Student: The target is an ABM domain-containing protein from Cladophialophora, or possibly one domain of it: MSKALQIPHEGITFHVTYKIDPSNVDKFIEALRPAWEATCNMPECIYFDVFHFSSEPGTFRITEVWNRDMEWIEENHVAKDHYQRYRNAIGSIVLKREFEILDRLQKWSIVKKGYLEGSVKTKDEL

The starting design is a 63-residue minibinder: MLRELVRAALRNGSAEVTTPNARLRLEPDPRNPGRPFRFTFEARDPDSDDARIIRRVLLYLPV

A model of the two together, with the target as the first chain:
Amino acid sequence: MSKALQIPHEGITFHVTYKIDPSNVDKFIEALRPAWEATCNMPECIYFDVFHFSSEPGTFRITEVWNRDMEWIEENHVAKDHYQRYRNAIGSIVLKREFEILDRLQKWSIVKKGYLEGSVKTKDEL
Amino acid sequence: MLRELVRAALRNGSAEVTTPNARLRLEPDPRNPGRPFRFTFEARDPDSDDARIIRRVLLYLPV
């Protein structure tokens, strides 16, 4: 494999895929909202986005980039009430959860000026 | 039981537990054996007793 795939980087990227029965989508979104709000307040989470598979209703992907290692995230995010309440609230409706850890190849990353226009509010705007 | 599954996965490269209503699979990171690379939970009945037990253990894994 080329040297481009061996470039060390700090932090961790998660892809978490949830399969929810379409009848439970509203319940999933409402449980996610407070966890999302708390995560948005954490400067250590430098990217967070939520995607839905239009070809597979009820299937969501959340992508997160953290500038901390797994041990820190476990102690300061996963173990905290905001995350535990979310996990407990959705447990009965999750048909599948797939969690993957990835390395970000940072020099390939780009975010254009319009990405957040009209679709995302900061905590101060909520 | 589930701790032993996790240890076996880390030693052997992967592990899977299947119960009547749920399935858990762990694929460890070969560069970091104490950490899963991919972690998959499926539940036919997420409210079942066996699915709830598996799910609670997931809260304590280092992922």
């Amino acid at each position: 494999m080329s040297k481009a795939l061996q470039i060390p980087h700090e932090g961790i990227t998660f892809h978490v895929t949830y399969k929810i029965d379409p009848s439970n989508v509203d319940k999933f979104i409402e449980a996610l909202r407070p966890a999302w709000e708390a995560t948005c307040n954490m400067p250590e989470c430098i990217y967070f986005d939520v995607f839905h598979f239009s070809s597979e209703p009820g299937t969501f992907r959340i992508t997160e980039v953290w500038n901390r290692d797994m041990e820190w995230i476990e102690e300061n995010h996963v173990a905290k009430d905001h995350y535990q309440r979310y996990r407990n609230a959705i447990g009965s409706i999750v048909l599948k959860r797939e969690f993957e850890i990835l390395d970000r190849l940072q020099k390939w990353s780009i975010v254009k000026k319009g990405y957040l226009e009209g679709s995302v509010k900061t905590k101060d705007e909520l | 039981m589930l701790r032993e599954l996790v240890r076996a996965a880390l030693r052997n490269g992967s592990a899977e537990v299947t119960t009547p209503n749920a399935r858990l699979r762990l694929e460890p990171d070969p560069r970091n054996p104490g950490r899963p690379f991919r972690f998959t939970f499926e539940a036919r009945d997420p409210d079942s007793d066996d699915a709830r037990i598996i799910r609670r253990v997931l809260l304590y894994l280092p992922v």

Where do they meet?

Tutor: The binder's third strand, from Phe37 to Ala43, pairs with the target's strand from Leu95 to Ile101 through backbone hydrogen bonds. The binder's second helix lies by the target's Arg87 and Gly91. All structures and outcomes here come from computation, not experiment. Each step changes the parent, meaning the best binder so far, and is judged against it.

Student: Does Glu42 to Asp strengthen binding?

Tutor: No, predicted binding gets weaker. Glu42 forms a salt bridge with the target's Lys96, and with Asp the binder cannot be placed reliably. The charge is the same, so the shorter side chain may fall short of the lysine.

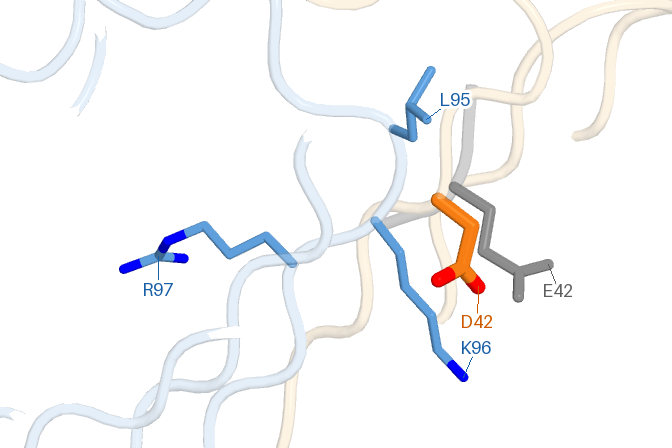
Glu42 to Asp overlaid on the parent's pose, with the old side chain gray, the new one orange, and the target's Leu95, Lys96 and Arg97 blue. The close-ups each come from a single predicted structure, whose polar contacts are dashed; a bond that most other predictions lack is treated as absent in the text.

Student: Predict the outcome of Phe37 to Met, Glu42 to Val and Asp47 to Glu.

Tutor: Complex formation is predicted to be strongly disfavoured, with no dependable arrangement. In the parent, Phe37's backbone bonds to the target's Ile101, and loop residue Asp47 rests against the target's Ser92. Val42 cannot make the salt bridge, though any of the three could contribute.

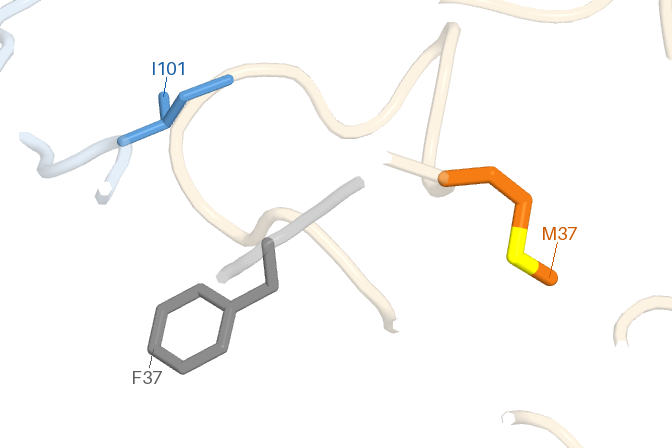
Phe37 to Met overlaid on the parent's pose, beside the target's Ile101.

Student: With Asn21 to Met, would the complex be more or less stable?

Tutor: Less stable, by prediction, and its geometry becomes uncertain. This loop residue has no consistent contact with the target, so the contacts don't explain the loss.

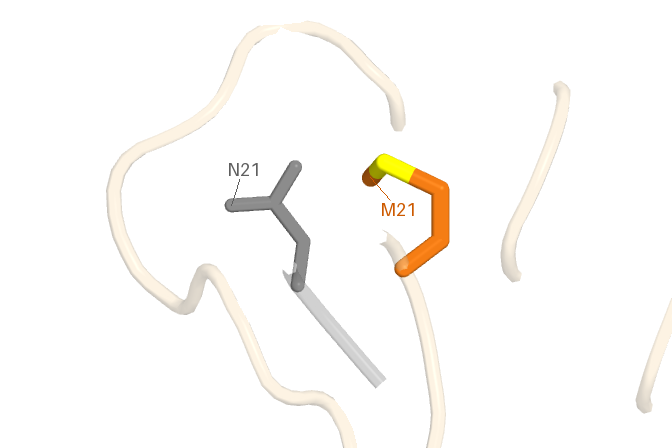
Asn21 to Met, with no target residue close enough to draw.

Student: Your verdict on Phe39 to Ala, Phe41 to Met and Arg55 to Ile: help, hindrance or neither?

Tutor: A large predicted hindrance, leaving no trustworthy placement. Phe39 and Phe41 pair with the target's Phe99 and Arg97, while Arg55, on the helix, bonds to the backbone of the target's Gly91. Ala offers Phe99 little surface and Ile's side chain cannot hydrogen-bond, but their effects aren't separable.

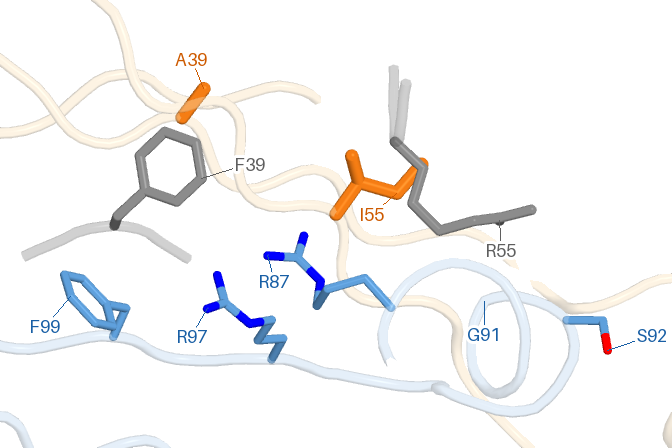
Arg55 to Ile and Phe39 to Ala overlaid on the parent's pose, near the target's Gly91 and Phe99.

Student: Would Arg38 to Ala strengthen the grip?

Tutor: No, the predicted grip weakens greatly. Arg38 lies against the target's Glu98 and Glu100, forming a salt bridge with the latter. With Ala the docking is unresolved, which suggests this acidic patch needs a long, positive partner.

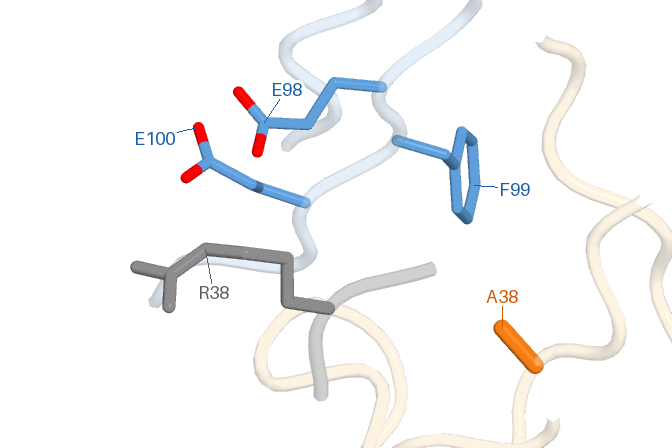
Arg38 to Ala overlaid on the parent's pose, facing the target's Glu98, Phe99 and Glu100.

Student: Do Thr40 to Lys, Glu42 to Asp and Asp47 to Asn strengthen binding?

Tutor: No, predicted binding gets much weaker, and no clear complex emerges. Thr40 hydrogen-bonds to the target's Glu98. Lys might seem a good match for that acid, but it arrives with Asp42, already unfavourable alone, so its own effect is unknown.

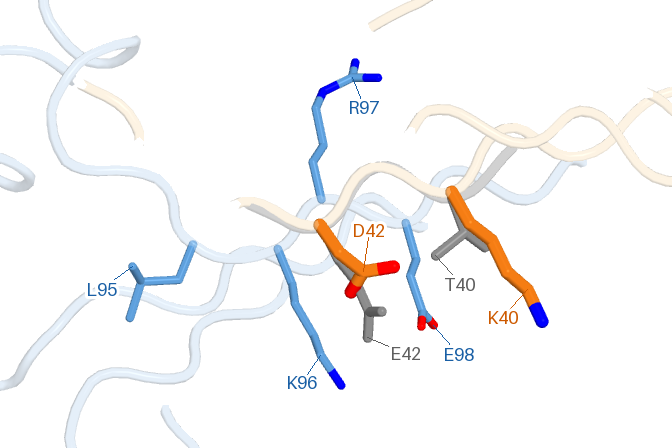
Glu42 to Asp and Thr40 to Lys, near the target's Lys96 and Glu98.

Student: What does Ala15 to Gly do to complex formation?

Tutor: It is predicted to be strongly favoured, and this becomes the parent. Neither residue keeps a contact with the target. Glycine allows backbone angles that alanine resists, so it may ease this binder loop, but the contacts give no explanation.

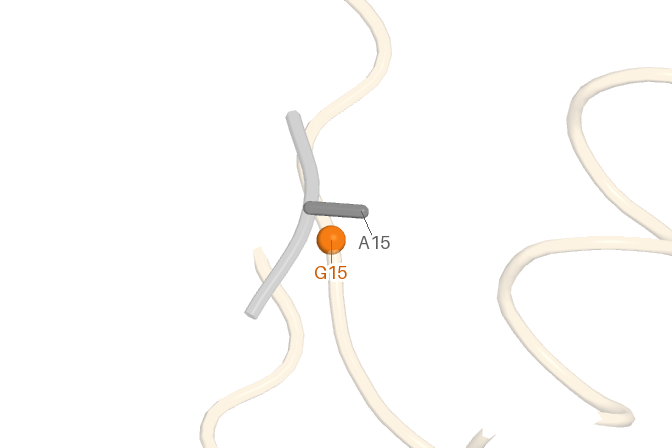
Ala15 to Gly, with no target residue within drawing range.

Student: Would Arg31 to Lys, Thr40 to Arg and Phe41 to Tyr make the complex more or less stable?

Tutor: Much less stable in the prediction, with the binder's position in doubt. The parent's Arg31 forms a salt bridge with the target's Asp103. Lys keeps that charge, while Arg40 replaces the small hydroxyl that meets the target's Glu98. Both long, positive residues tried at 40 have fared badly, though neither came alone.

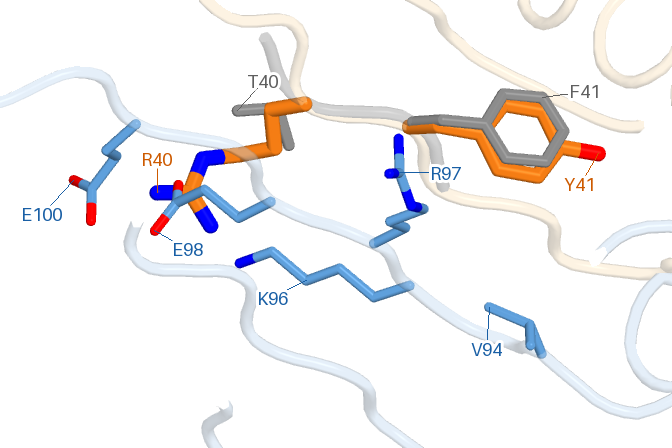
Phe41 to Tyr and Thr40 to Arg overlaid on the parent's pose, near the target's Lys96, Arg97 and Glu98.

Student: Is Phe37 to Asn a help, a hindrance or neither?

Tutor: A predicted hindrance. The backbone bond to the target's Ile101 survives, but the target's Glu98 loses its contact with Arg38 and its hydrogen bond from Thr40, which now just rests against it. Asn favours strands poorly and may disturb its neighbours.

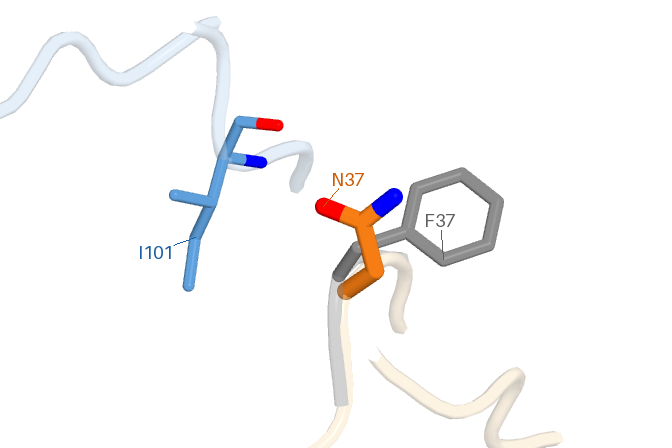
Phe37 to Asn, beside the target's Ile101.

Student: Would Phe39 to Met, Pro46 to Ser and Asp47 to Phe tighten the grip?

Tutor: No, the modelled grip is far weaker, with no settled binding mode. Pro46 nestles against the target's Ser92 and Leu95, while Asp47 now only grazes Ser92. Losing proline could loosen that loop, but the other changes may matter as much.

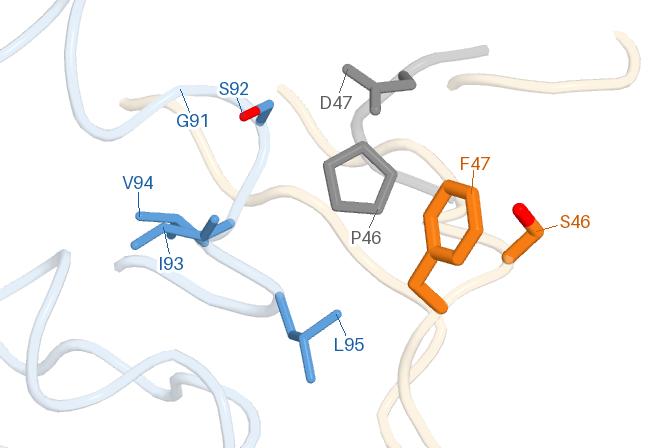
Asp47 to Phe and Pro46 to Ser overlaid on the parent's pose, near the target's Ser92 and Leu95.

Student: Does Phe39 to Val strengthen binding?

Tutor: Yes, it strengthens predicted binding and is carried forward. Val keeps both the backbone pairing and the contact with the target's Phe99. Branching close to the backbone suits strands, so it may steady this one while still supplying nonpolar surface. Ala and Met lack that branch, though they were only tried in combinations.

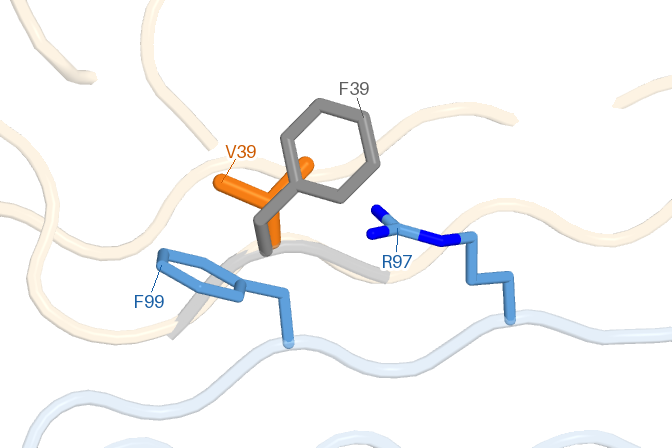
Phe39 to Val, with the target's Arg97 and Phe99.

Student: Predict the outcome of Arg38 to His, Pro62 to Arg and Val63 to Ile.

Tutor: Complex formation is predicted to be heavily disfavoured, without a reliable fit. In the parent, Pro62 touches the target's Met70 and Glu74, and Val63 its Phe99. Histidine is shorter than arginine and mostly neutral, so losing the bridge to the target's Glu100 is plausible, as with Ala38, but isn't isolated here.

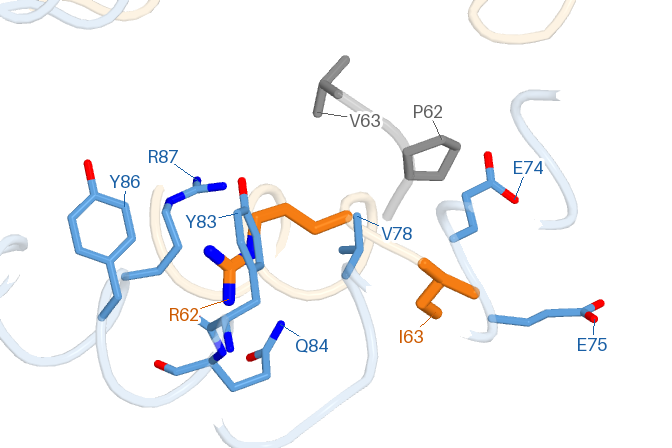
Val63 to Ile and Pro62 to Arg overlaid on the parent's pose, near the target's Glu74, Val78, Gln84 and Arg87.

Student: With Pro36 to Ile, is the complex more or less stable?

Tutor: Less stable, as modelled. Either residue only brushes the target's Ile101, but neighbouring Arg35 loses its contact with the target's Met70 and its salt bridge to Glu74. Proline's rigid ring probably helps aim that arginine.

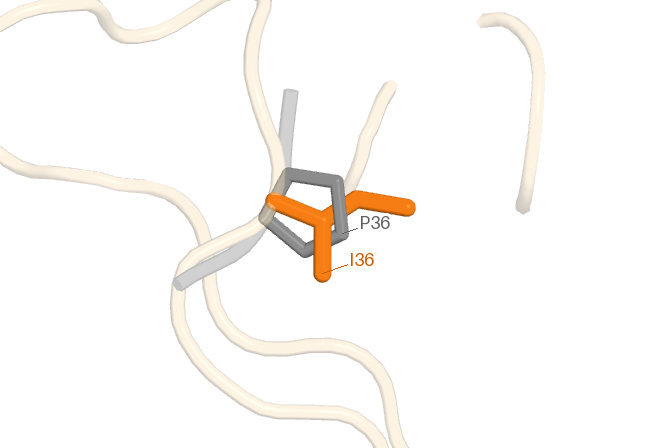
Pro36 to Ile, with no target residue near enough to show.

Student: What is your verdict on Phe37 to Arg, Phe41 to Glu and Val63 to Thr?

Tutor: Neither help nor hindrance in the prediction, so the parent stays. Arg37 and Glu41 keep their backbone bonds to the target's Ile101 and Arg97. Thr63 leaves the target's Phe99 and skims its Glu74. The strand can evidently pair without those aromatic rings, though gains and losses may be cancelling.

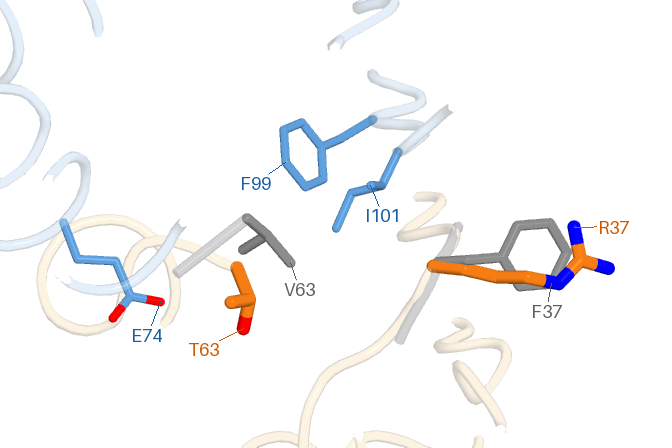
Val63 to Thr and Phe37 to Arg, with the target's Glu74, Phe99 and Ile101.

Student: Would Asp47 to Arg strengthen the grip?

Tutor: No, the expected grip weakens sharply, and the placement becomes unreliable. Asp47's faint contact with the target's Ser92 hardly explains that. Perhaps its short acidic side chain supports the binder's own loop.

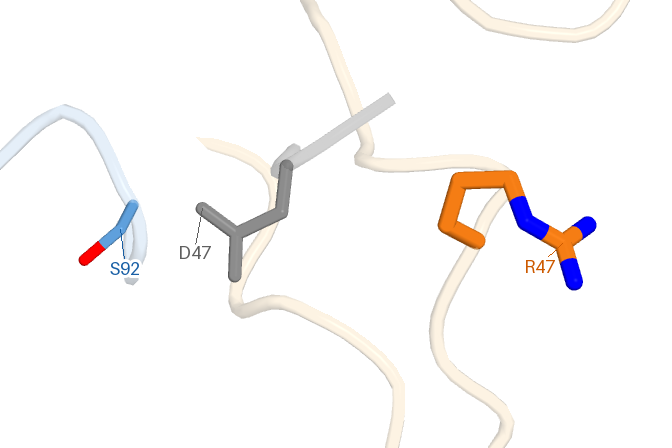
Asp47 to Arg overlaid on the parent's pose, by the target's Ser92.

Student: Does Val63 to Thr alone strengthen binding?

Tutor: No, predicted binding stays about the same, and the change isn't kept. Instead of touching the target's Phe99, residue 63 makes backbone hydrogen bonds to its Tyr18, Tyr83 and Arg97 and lies against its Glu64 and Tyr83. The binder's Leu61 and Pro62 gain contacts too. New contacts need not bring any advantage.

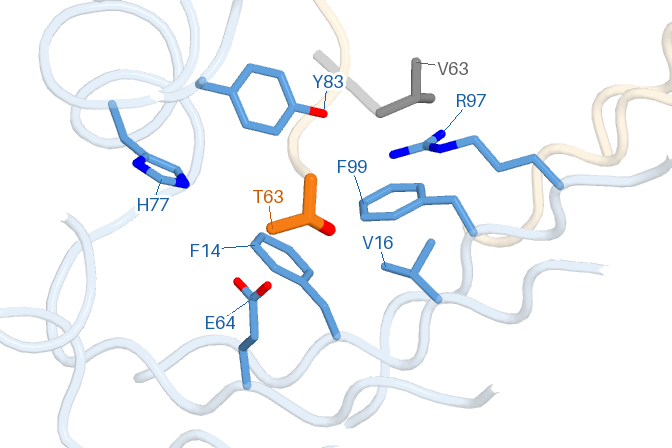
Val63 to Thr with the parent overlaid on the new pose, near the target's Glu64, Tyr83, Arg97 and Phe99.

Student: Predict the outcome of Phe41 to Glu by itself.

Tutor: Complex formation is predicted to be strongly disfavoured, with no convincing arrangement. Phe41 meets the target's Arg97 through its backbone, and Glu kept that bond in the earlier combination. The contacts don't explain the difference, so the effect seems to depend on accompanying changes.

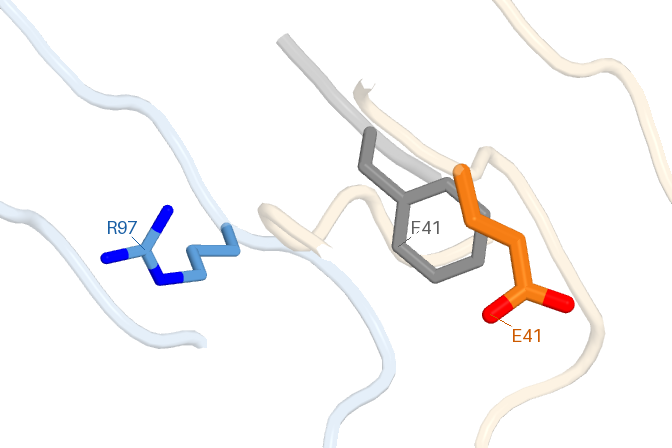
Phe41 to Glu overlaid on the parent's pose, beside the target's Arg97.

Student: Would Phe41 to Glu, Leu59 to Gln and Pro62 to Gly make the complex more or less stable?

Tutor: More stable, by prediction, and all three are kept. Glu41 retains the backbone pairing. Leu59 touched the target's Arg87 and made a backbone bond to its Gln84; Gln59 lies against both and hydrogen-bonds to the target's Gln84 and Asn88. Gly62 gives up the target's Met70 and Glu74, just grazing its Val78, and Val63 leaves Phe99. An amide plausibly suits that polar helix face, but no single change can take the credit.

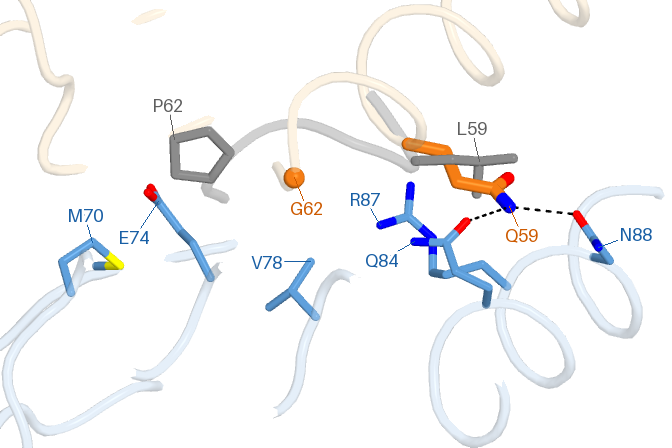
Leu59 to Gln and Pro62 to Gly, near the target's Met70, Glu74, Val78, Gln84, Arg87 and Asn88.

Student: Which design is best overall?

Tutor: That one, predicted to bind far better than the start, with a confidently modelled interface. It carries Gly15, Val39, Glu41, Gln59 and Gly62: MLRELVRAALRNGSGEVTTPNARLRLEPDPRNPGRPFRVTEEARDPDSDDARIIRRVLQYLGV

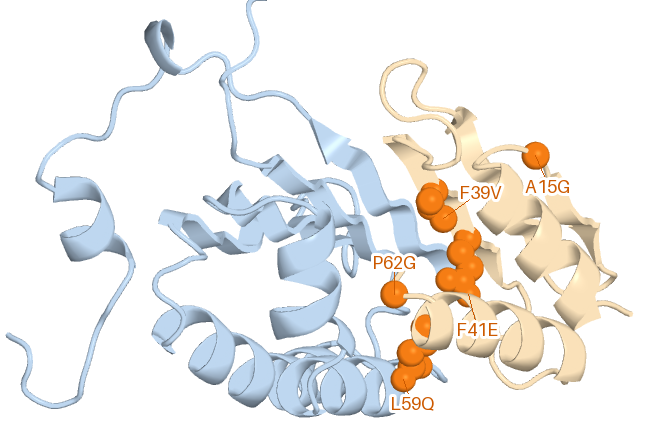
The final complex, with the target pale blue, the binder pale orange and the changed side chains as orange spheres.

Student: So what does this target want from a binder?

Tutor: The predictions favor a strand paired with the target's Leu95 to Ile101 through binder positions 37, 39, 41 and 43. Along it they favor a long, positive Arg38 for the target's Glu100, a compact, branched Val39 against its Phe99, and a full-length Glu42 for its Lys96. Thr40's hydroxyl meets the target's Glu98, though it was never changed alone.

Around that strand, the best design has Arg31 and Arg35 reaching the target's Asp103 and Glu74, Pro46 against its Ser92 and Leu95, Arg55 bonding to its Gly91, and Gln59 on its polar helix. Away from the interface, the predictions favor Gly15 and Asn21.

They argue against shortening the charged side chains at 38 and 42, and against Ile36, Asn37 or Arg47. They also argue against Glu41 by itself, which is tolerated only alongside other changes.